# Side-chain swaps in a minibinder for an XRE family regulator

The target is an XRE family transcriptional regulator from Rhizobiaceae, or possibly one domain of it.

Target sequence: MATSKRKKADTDLGTMILRNIAATMERERERRGLNKKELAHLCEMTSPYYLRILDGSANPSLQVITRISTNLKIPLQELMMGQKSGNP

Starting binder: SLEDIIEFVERFFGFDEEDPDSELNRALRRFLREAFRRNRDRIEAALEDLEAAGGGSDRARRALYRLILETVVEAGEEFLRYLERERRRRQ

Every structure and every effect on binding here is a computational prediction, not a measurement.

## Round 1: Phe13Tyr/Leu80Phe

Is Phe13Tyr/Leu80Phe in the binder a good or bad idea for binding? Bad: predicted binding drops sharply.

The binder's Phe13 lies against the target's hydrophobic Ile17, Leu62, Ile65 and Met80, while its Leu80 meets target Thr66 and Leu76. The variant cannot be placed reliably, so its contacts are unknown. Burying a tyrosine hydroxyl may be costly, but the larger residue at 80 could also be responsible.

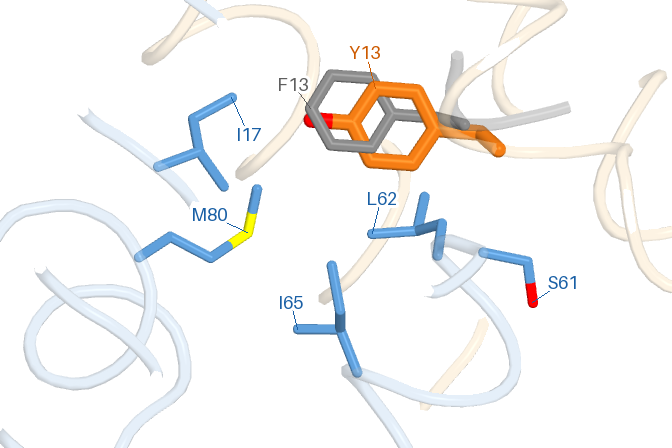
Phe13Tyr, with the old side chain gray, the new one orange, and target residues including Ile17, Leu62, Ile65 and Met80 blue. The close-ups each come from a single predicted structure, whose polar contacts are dashed; a bond that most other predictions lack is treated as absent in the text.

## Round 2: Asp16Asn/Asp19Glu

Would Asp16Asn/Asp19Glu help or hurt the interaction? Neither, really: modelled binding holds about steady, and the starting design stays.

Neither loop position keeps a consistent contact with the target, before or after, which probably explains the tolerance. Binder Phe12 stops resting on target Asn59 at no evident cost.

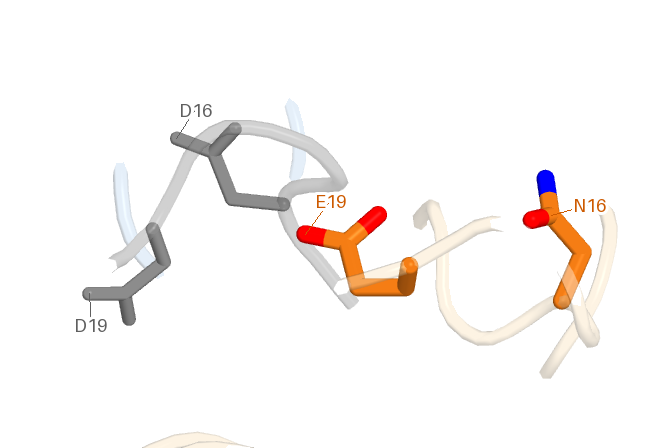
Asp16Asn/Asp19Glu, with the old binder overlaid on the new pose and no target residue near enough to draw.

## Round 3: Arg66Tyr

Does the Arg66Tyr variant retain less affinity than the running best? No, it is predicted to hold more, and the swap is kept.

On the binder's third helix, Arg66 touches target Met81. Tyrosine keeps that contact and adds target Met16. An aromatic ring plausibly suits these nonpolar, sulfur-containing side chains better than a flexible, charged arginine does.

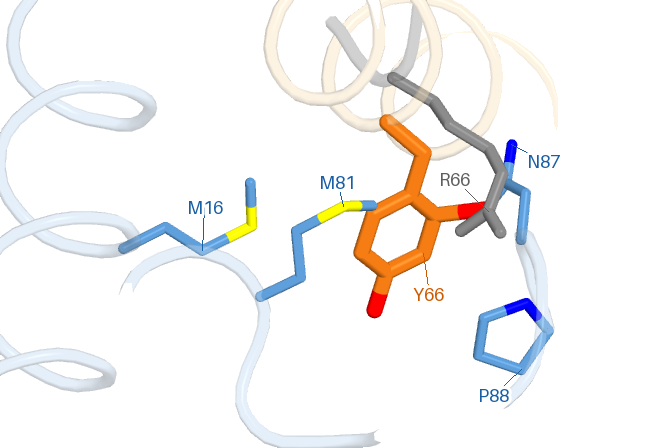
Arg66Tyr with target Met16, Met81, Asn87 and Pro88.

## Round 4: Val9Ala/Tyr66Trp

Val9Ala/Tyr66Trp: good idea or bad? Bad: computed affinity falls a long way.

Tryptophan stays on target Met81 but trades Met16 for Pro88, and binder Phe12 loses its backbone hydrogen bond to target Asn59. Binder position 9 has no lasting target contact, though shrinking it might loosen the binder's own fold. Either swap could account for the loss.

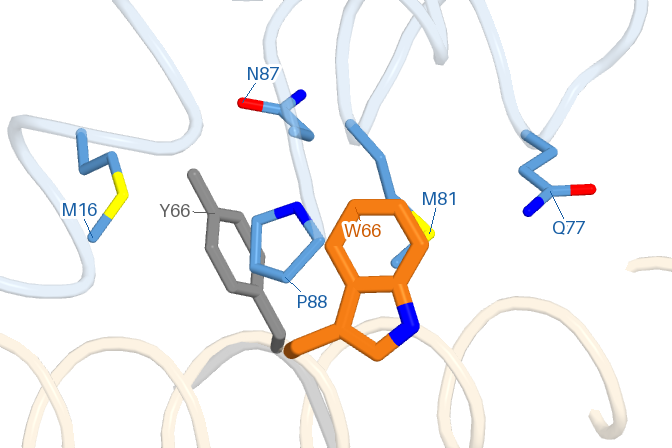
Tyr66Trp with target Met16, Met81 and Pro88.

## Round 5: Ile6Val/Phe13Leu/Leu28Glu/Arg62Lys

Would Ile6Val/Phe13Leu/Leu28Glu/Arg62Lys help or hurt? It is predicted to hurt badly.

Leucine at binder position 13 makes a backbone hydrogen bond with target Leu62 but gives up the ring's packing against Leu62, Ile65 and Met80. Binder Glu28 still touches Leu62 and bonds to its backbone, but leaves target Gln63. The binder shifts, with its positions 6 and 62 still off the interface. The hydrogen bonds apparently cannot repay the lost hydrophobic packing.

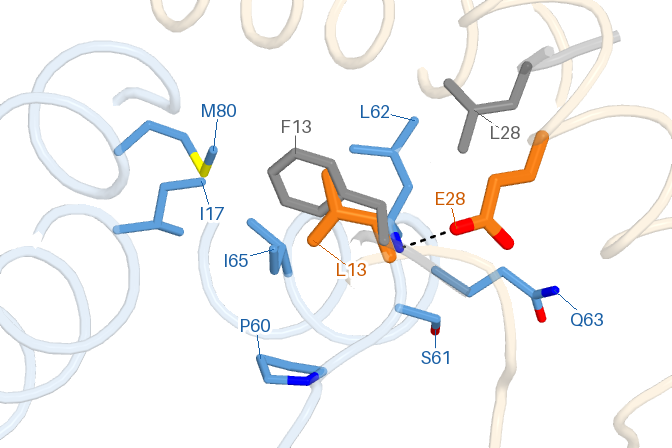
Phe13Leu/Leu28Glu with target Leu62, Gln63, Ile65 and Met80.

## Round 6: Phe8Gly/Leu80Ile

Does Phe8Gly/Leu80Ile leave less affinity than the running best has? No, predicted affinity rises, and both swaps carry forward.

Binder Leu80 touches target Thr66, and isoleucine also reaches Thr70, perhaps because its branching fits the threonine methyl groups. Glycine gives up Phe8's contacts with target Asp10 and Leu13, so that ring looks dispensable. Neither swap can claim the gain alone.

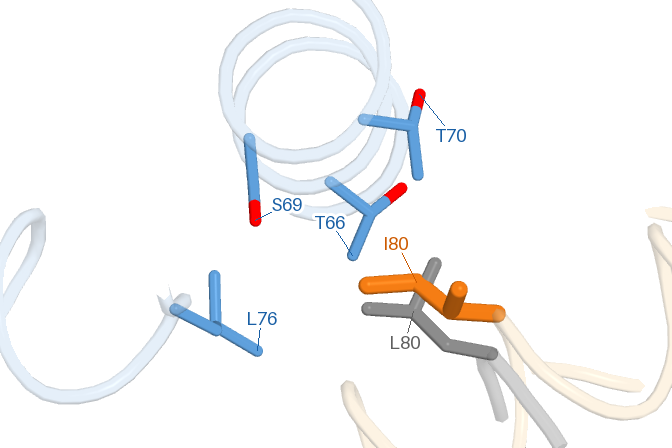
Leu80Ile with target Thr66, Ser69, Thr70 and Leu76.

## Round 7: Leu24Phe/Arg62Glu/Phe79Ile/Ile80Gln

Is Leu24Phe/Arg62Glu/Phe79Ile/Ile80Gln a good idea for binding? No, modelled binding drops steeply.

Binder position 79 leaves target Gln63 and Thr66 for Leu62. Binder Gln80 keeps Thr66 and hydrogen-bonds to target Ser69, but loses Thr70. The binder's Phe24 settles against Gln63 as its Leu28 lets go, and its Glu62 stays out of contact. Disturbed packing along this target helix is a plausible cause.

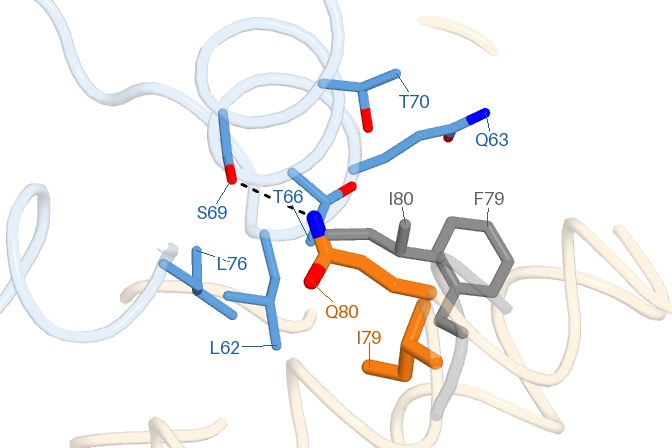
Phe79Ile/Ile80Gln with target Leu62, Gln63, Thr66, Ser69 and Thr70.

## Round 8: Phe12Ser/Phe15Val/Arg62Val/Ile80Gln

Would Phe12Ser/Phe15Val/Arg62Val/Ile80Gln help or hurt the interaction? Hurt, according to the prediction.

Binder Ser12 hydrogen-bonds to target Asp10, replacing Phe12's contacts with Gly14 and Asn59. Binder position 15 loses target Leu62, and the binder's Val62 remains uninvolved. Its Gln80 hydrogen-bonds to target Ser69, Thr70 and the Thr66 backbone. Polar groups must shed water to form such bonds, which may be why they fail to make up for the lost rings.

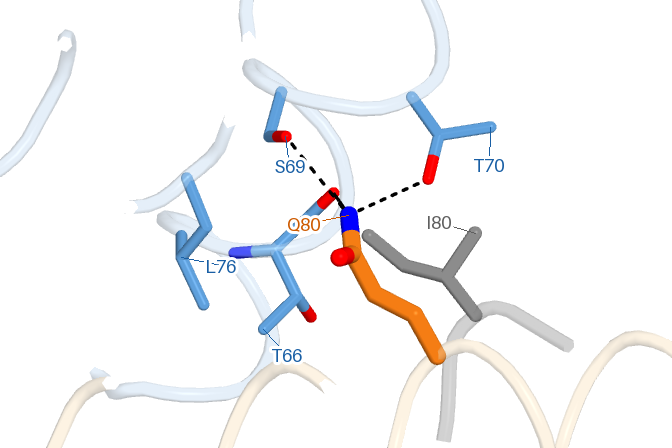
Ile80Gln with target Thr66, Ser69, Thr70 and Leu76.

## Round 9: Phe79His

Does the Phe79His variant retain less affinity than the running best? Yes, it is expected to retain less.

Binder Phe79 lies across target Gln63 and Thr66. Histidine replaces that packing with a hydrogen bond to Gln63, which also gains a backbone bond from binder Leu24. Because this swap stands alone, it suggests more directly that a broad nonpolar face serves best here.

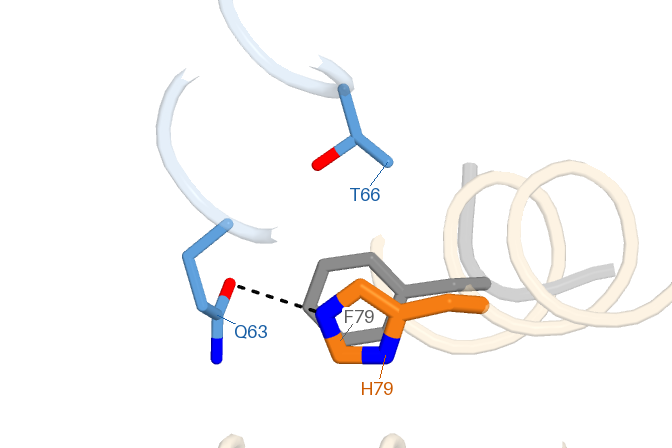
Phe79His with target Gln63 and Thr66.

## Round 10: Phe12Leu/Phe13Tyr/Tyr66His/Ile80His

Phe12Leu/Phe13Tyr/Tyr66His/Ile80His: good idea or bad? Bad: predicted binding is far weaker.

The replaced residues span the interface, from target Gly14 and Asn59 through Leu62 and Met80 to Met81, Thr66 and Thr70. No dependable binding arrangement emerges. Tyrosine at binder position 13 is a suspect, as in round 1, but again it is not isolated.

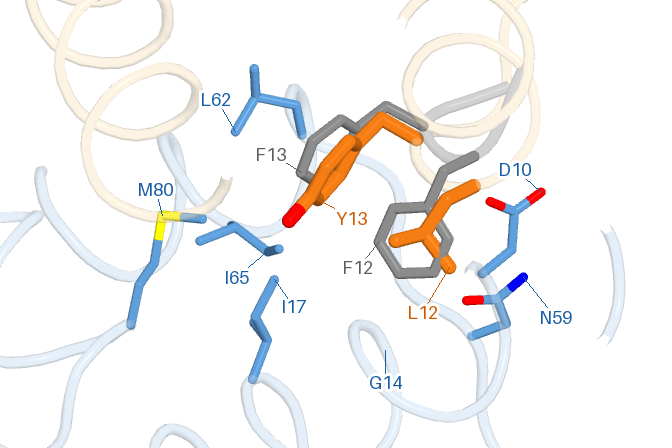
Phe12Leu/Phe13Tyr with target Gly14, Asn59, Leu62, Ile65 and Met80.

## Round 11: Phe13Trp/Ser22Asn/Tyr66Ile/Val73Leu

Would Phe13Trp/Ser22Asn/Tyr66Ile/Val73Leu help or hurt? Hurt, by a wide computed margin.

Binder Trp13 reaches target Leu13 and Ile17 but loses Ile65, while binder Ile66 drops tyrosine's contact with target Met81. Binder positions 22 and 73 keep their partners. An oversized ring at 13 or the missing ring at 66 could explain the result.

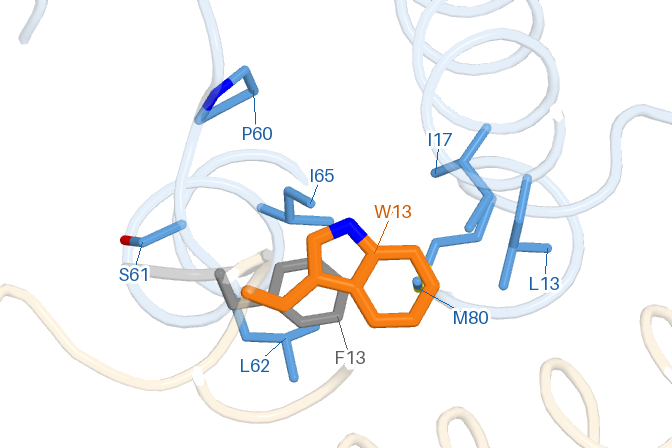
Phe13Trp with target Leu13, Ile17, Leu62, Ile65 and Met80.

## Round 12: Phe12Leu/Ser22Asn/Glu70Tyr/Val72Ser

Does Phe12Leu/Ser22Asn/Glu70Tyr/Val72Ser retain less affinity than the running best? Yes, far less in the prediction.

Beforehand, binder Val72 sits against target Leu62 and Met80, Glu70 against Met81, and Phe12 against Gly14, while Ser22 grazes Gln63. Afterwards, the complex is too uncertain to read. Serine may suit that hydrophobic patch poorly, though Phe12Leu also features in round 10's loss.

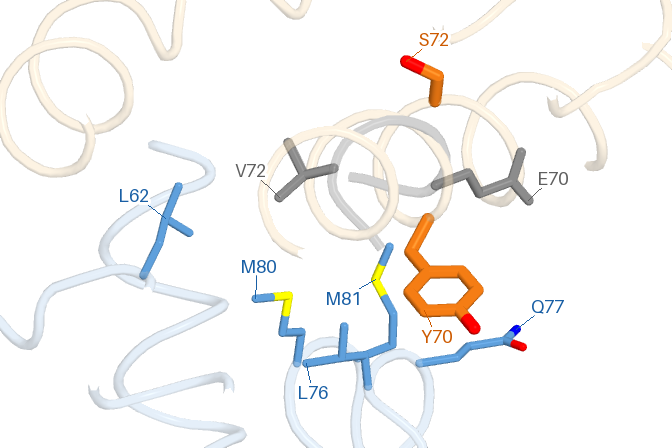
Glu70Tyr/Val72Ser with target Leu62, Met80 and Met81.

## Round 13: Leu32Phe

Is Leu32Phe a good or bad idea for binding? Bad: modelled affinity drops.

Leu32, on the binder's second helix, only brushes target Leu62, and phenylalanine makes no stable target contact. Binder Asn25 even gains a hydrogen bond to target Gln63. The contacts do not explain this loss.

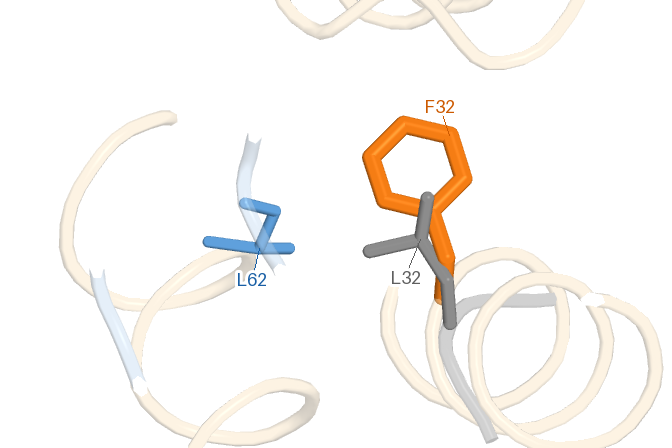
Leu32Phe with target Leu62.

## Round 14: Leu24Gln

Would Leu24Gln help or hurt the interaction? Neither, really: predicted binding is about the same, and leucine stays.

Both side chains merely skim target Gln63. The position probably lies at the rim of the interface, where a polar group can remain in water.

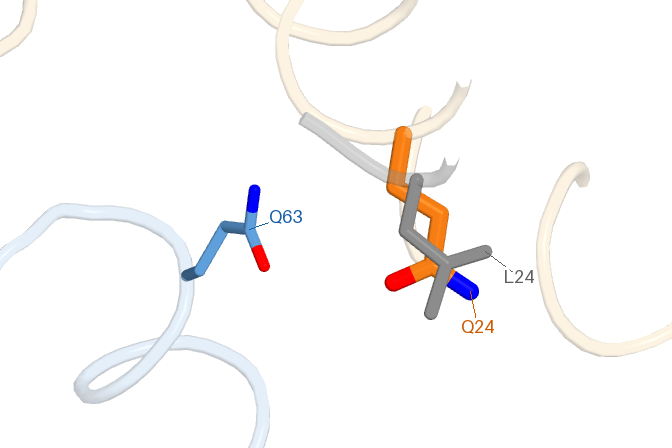
Leu24Gln with target Gln63.

## Round 15: Ala63Arg/Tyr65Asn/Leu69Ala/Val72Ile

Does Ala63Arg/Tyr65Asn/Leu69Ala/Val72Ile retain less affinity than the running best? No, it is computed to hold more, and all four swaps are kept.

Binder Ile72 meets target Leu62 and Met80, as valine does, and Asn65 preserves the contact with target Leu13. Binder Ala69 keeps target Met81 but loses Leu13 and Ile17, while binder position 63 stays off the interface. Isoleucine may fill its site more snugly, but the contacts leave the source of the gain unclear.

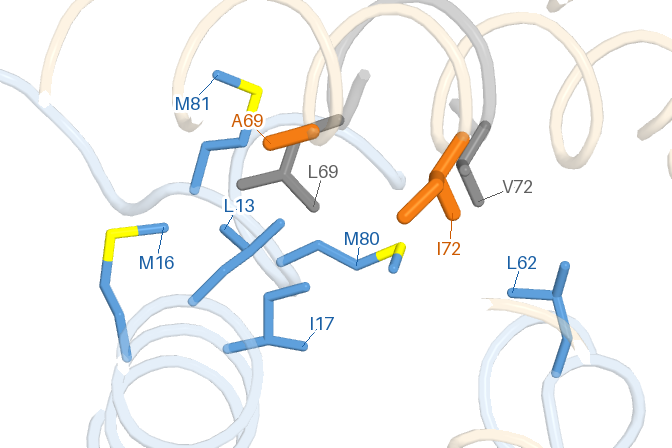
Leu69Ala/Val72Ile with target Leu13, Ile17, Leu62, Met80 and Met81.

## Round 16: Phe13Trp/Ala69Gly

Phe13Trp/Ala69Gly: good idea or bad? Bad: expected binding weakens.

Binder Trp13 again gains target Ile17 and loses Ile65, and Gly69 hardly reaches target Met81. The binder's Ile72 also parts from target Met80, and its Val73 from Met81. The bigger ring may prop the surfaces apart, or glycine may destabilize the third helix.

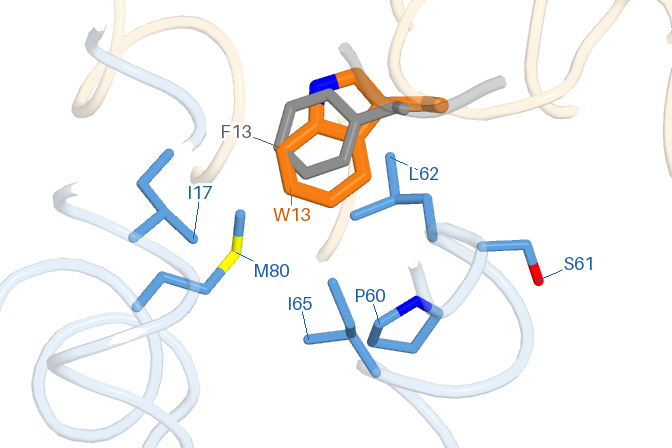
Phe13Trp with target Ile17, Leu62, Ile65 and Met80.

## The resulting design

The overall best comes from round 15 and carries Phe8Gly/Ala63Arg/Tyr65Asn/Arg66Tyr/Leu69Ala/Val72Ile/Leu80Ile. It is predicted to bind far better than the start, with a confidently modelled interface.

Final binder: SLEDIIEGVERFFGFDEEDPDSELNRALRRFLREAFRRNRDRIEAALEDLEAAGGGSDRARRRLNYLIAETIVEAGEEFIRYLERERRRRQ

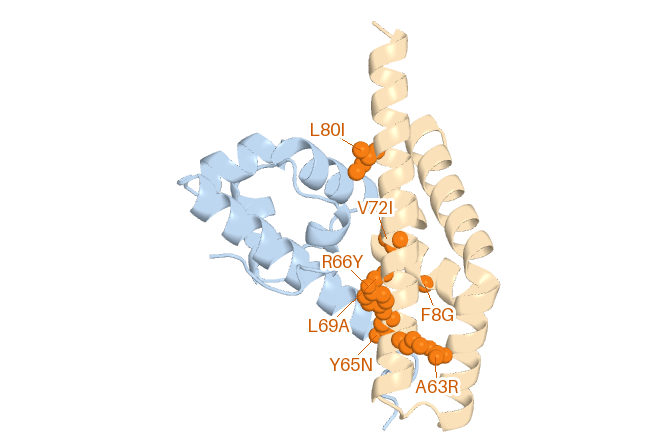
The final complex, with the target pale blue, the binder pale orange, and side chains that differ from the start as orange spheres.

## What this target wants

The predictions favor close nonpolar packing around target Leu62, Ile65, Leu76, Met80 and Met81, supplied by binder Phe13, Leu28, Ile72 and Val73. Every variant replacing Phe13 fares worse, though always alongside other swaps. The same holds for binder Phe12, which covers target Gly14, Leu18 and Asn59.

Single swaps give the clearest preferences: tyrosine over arginine at binder position 66, beside target Met81; phenylalanine over histidine at 79, across target Gln63 and Thr66; and leucine over phenylalanine at 32. Binder Ile80 appears to suit target Thr66 and Thr70, while binder Asn25 supplies a hydrogen bond to Gln63.

The predictions discourage trading hydrophobic packing for hydrogen bonds, and disfavor the variants with polar residues at binder positions 12, 13, 28, 72, 79 or 80. Bulk alone is no remedy: the tryptophan variants all lose ground, while binder positions 8 and 69 can be as small as glycine and alanine, respectively.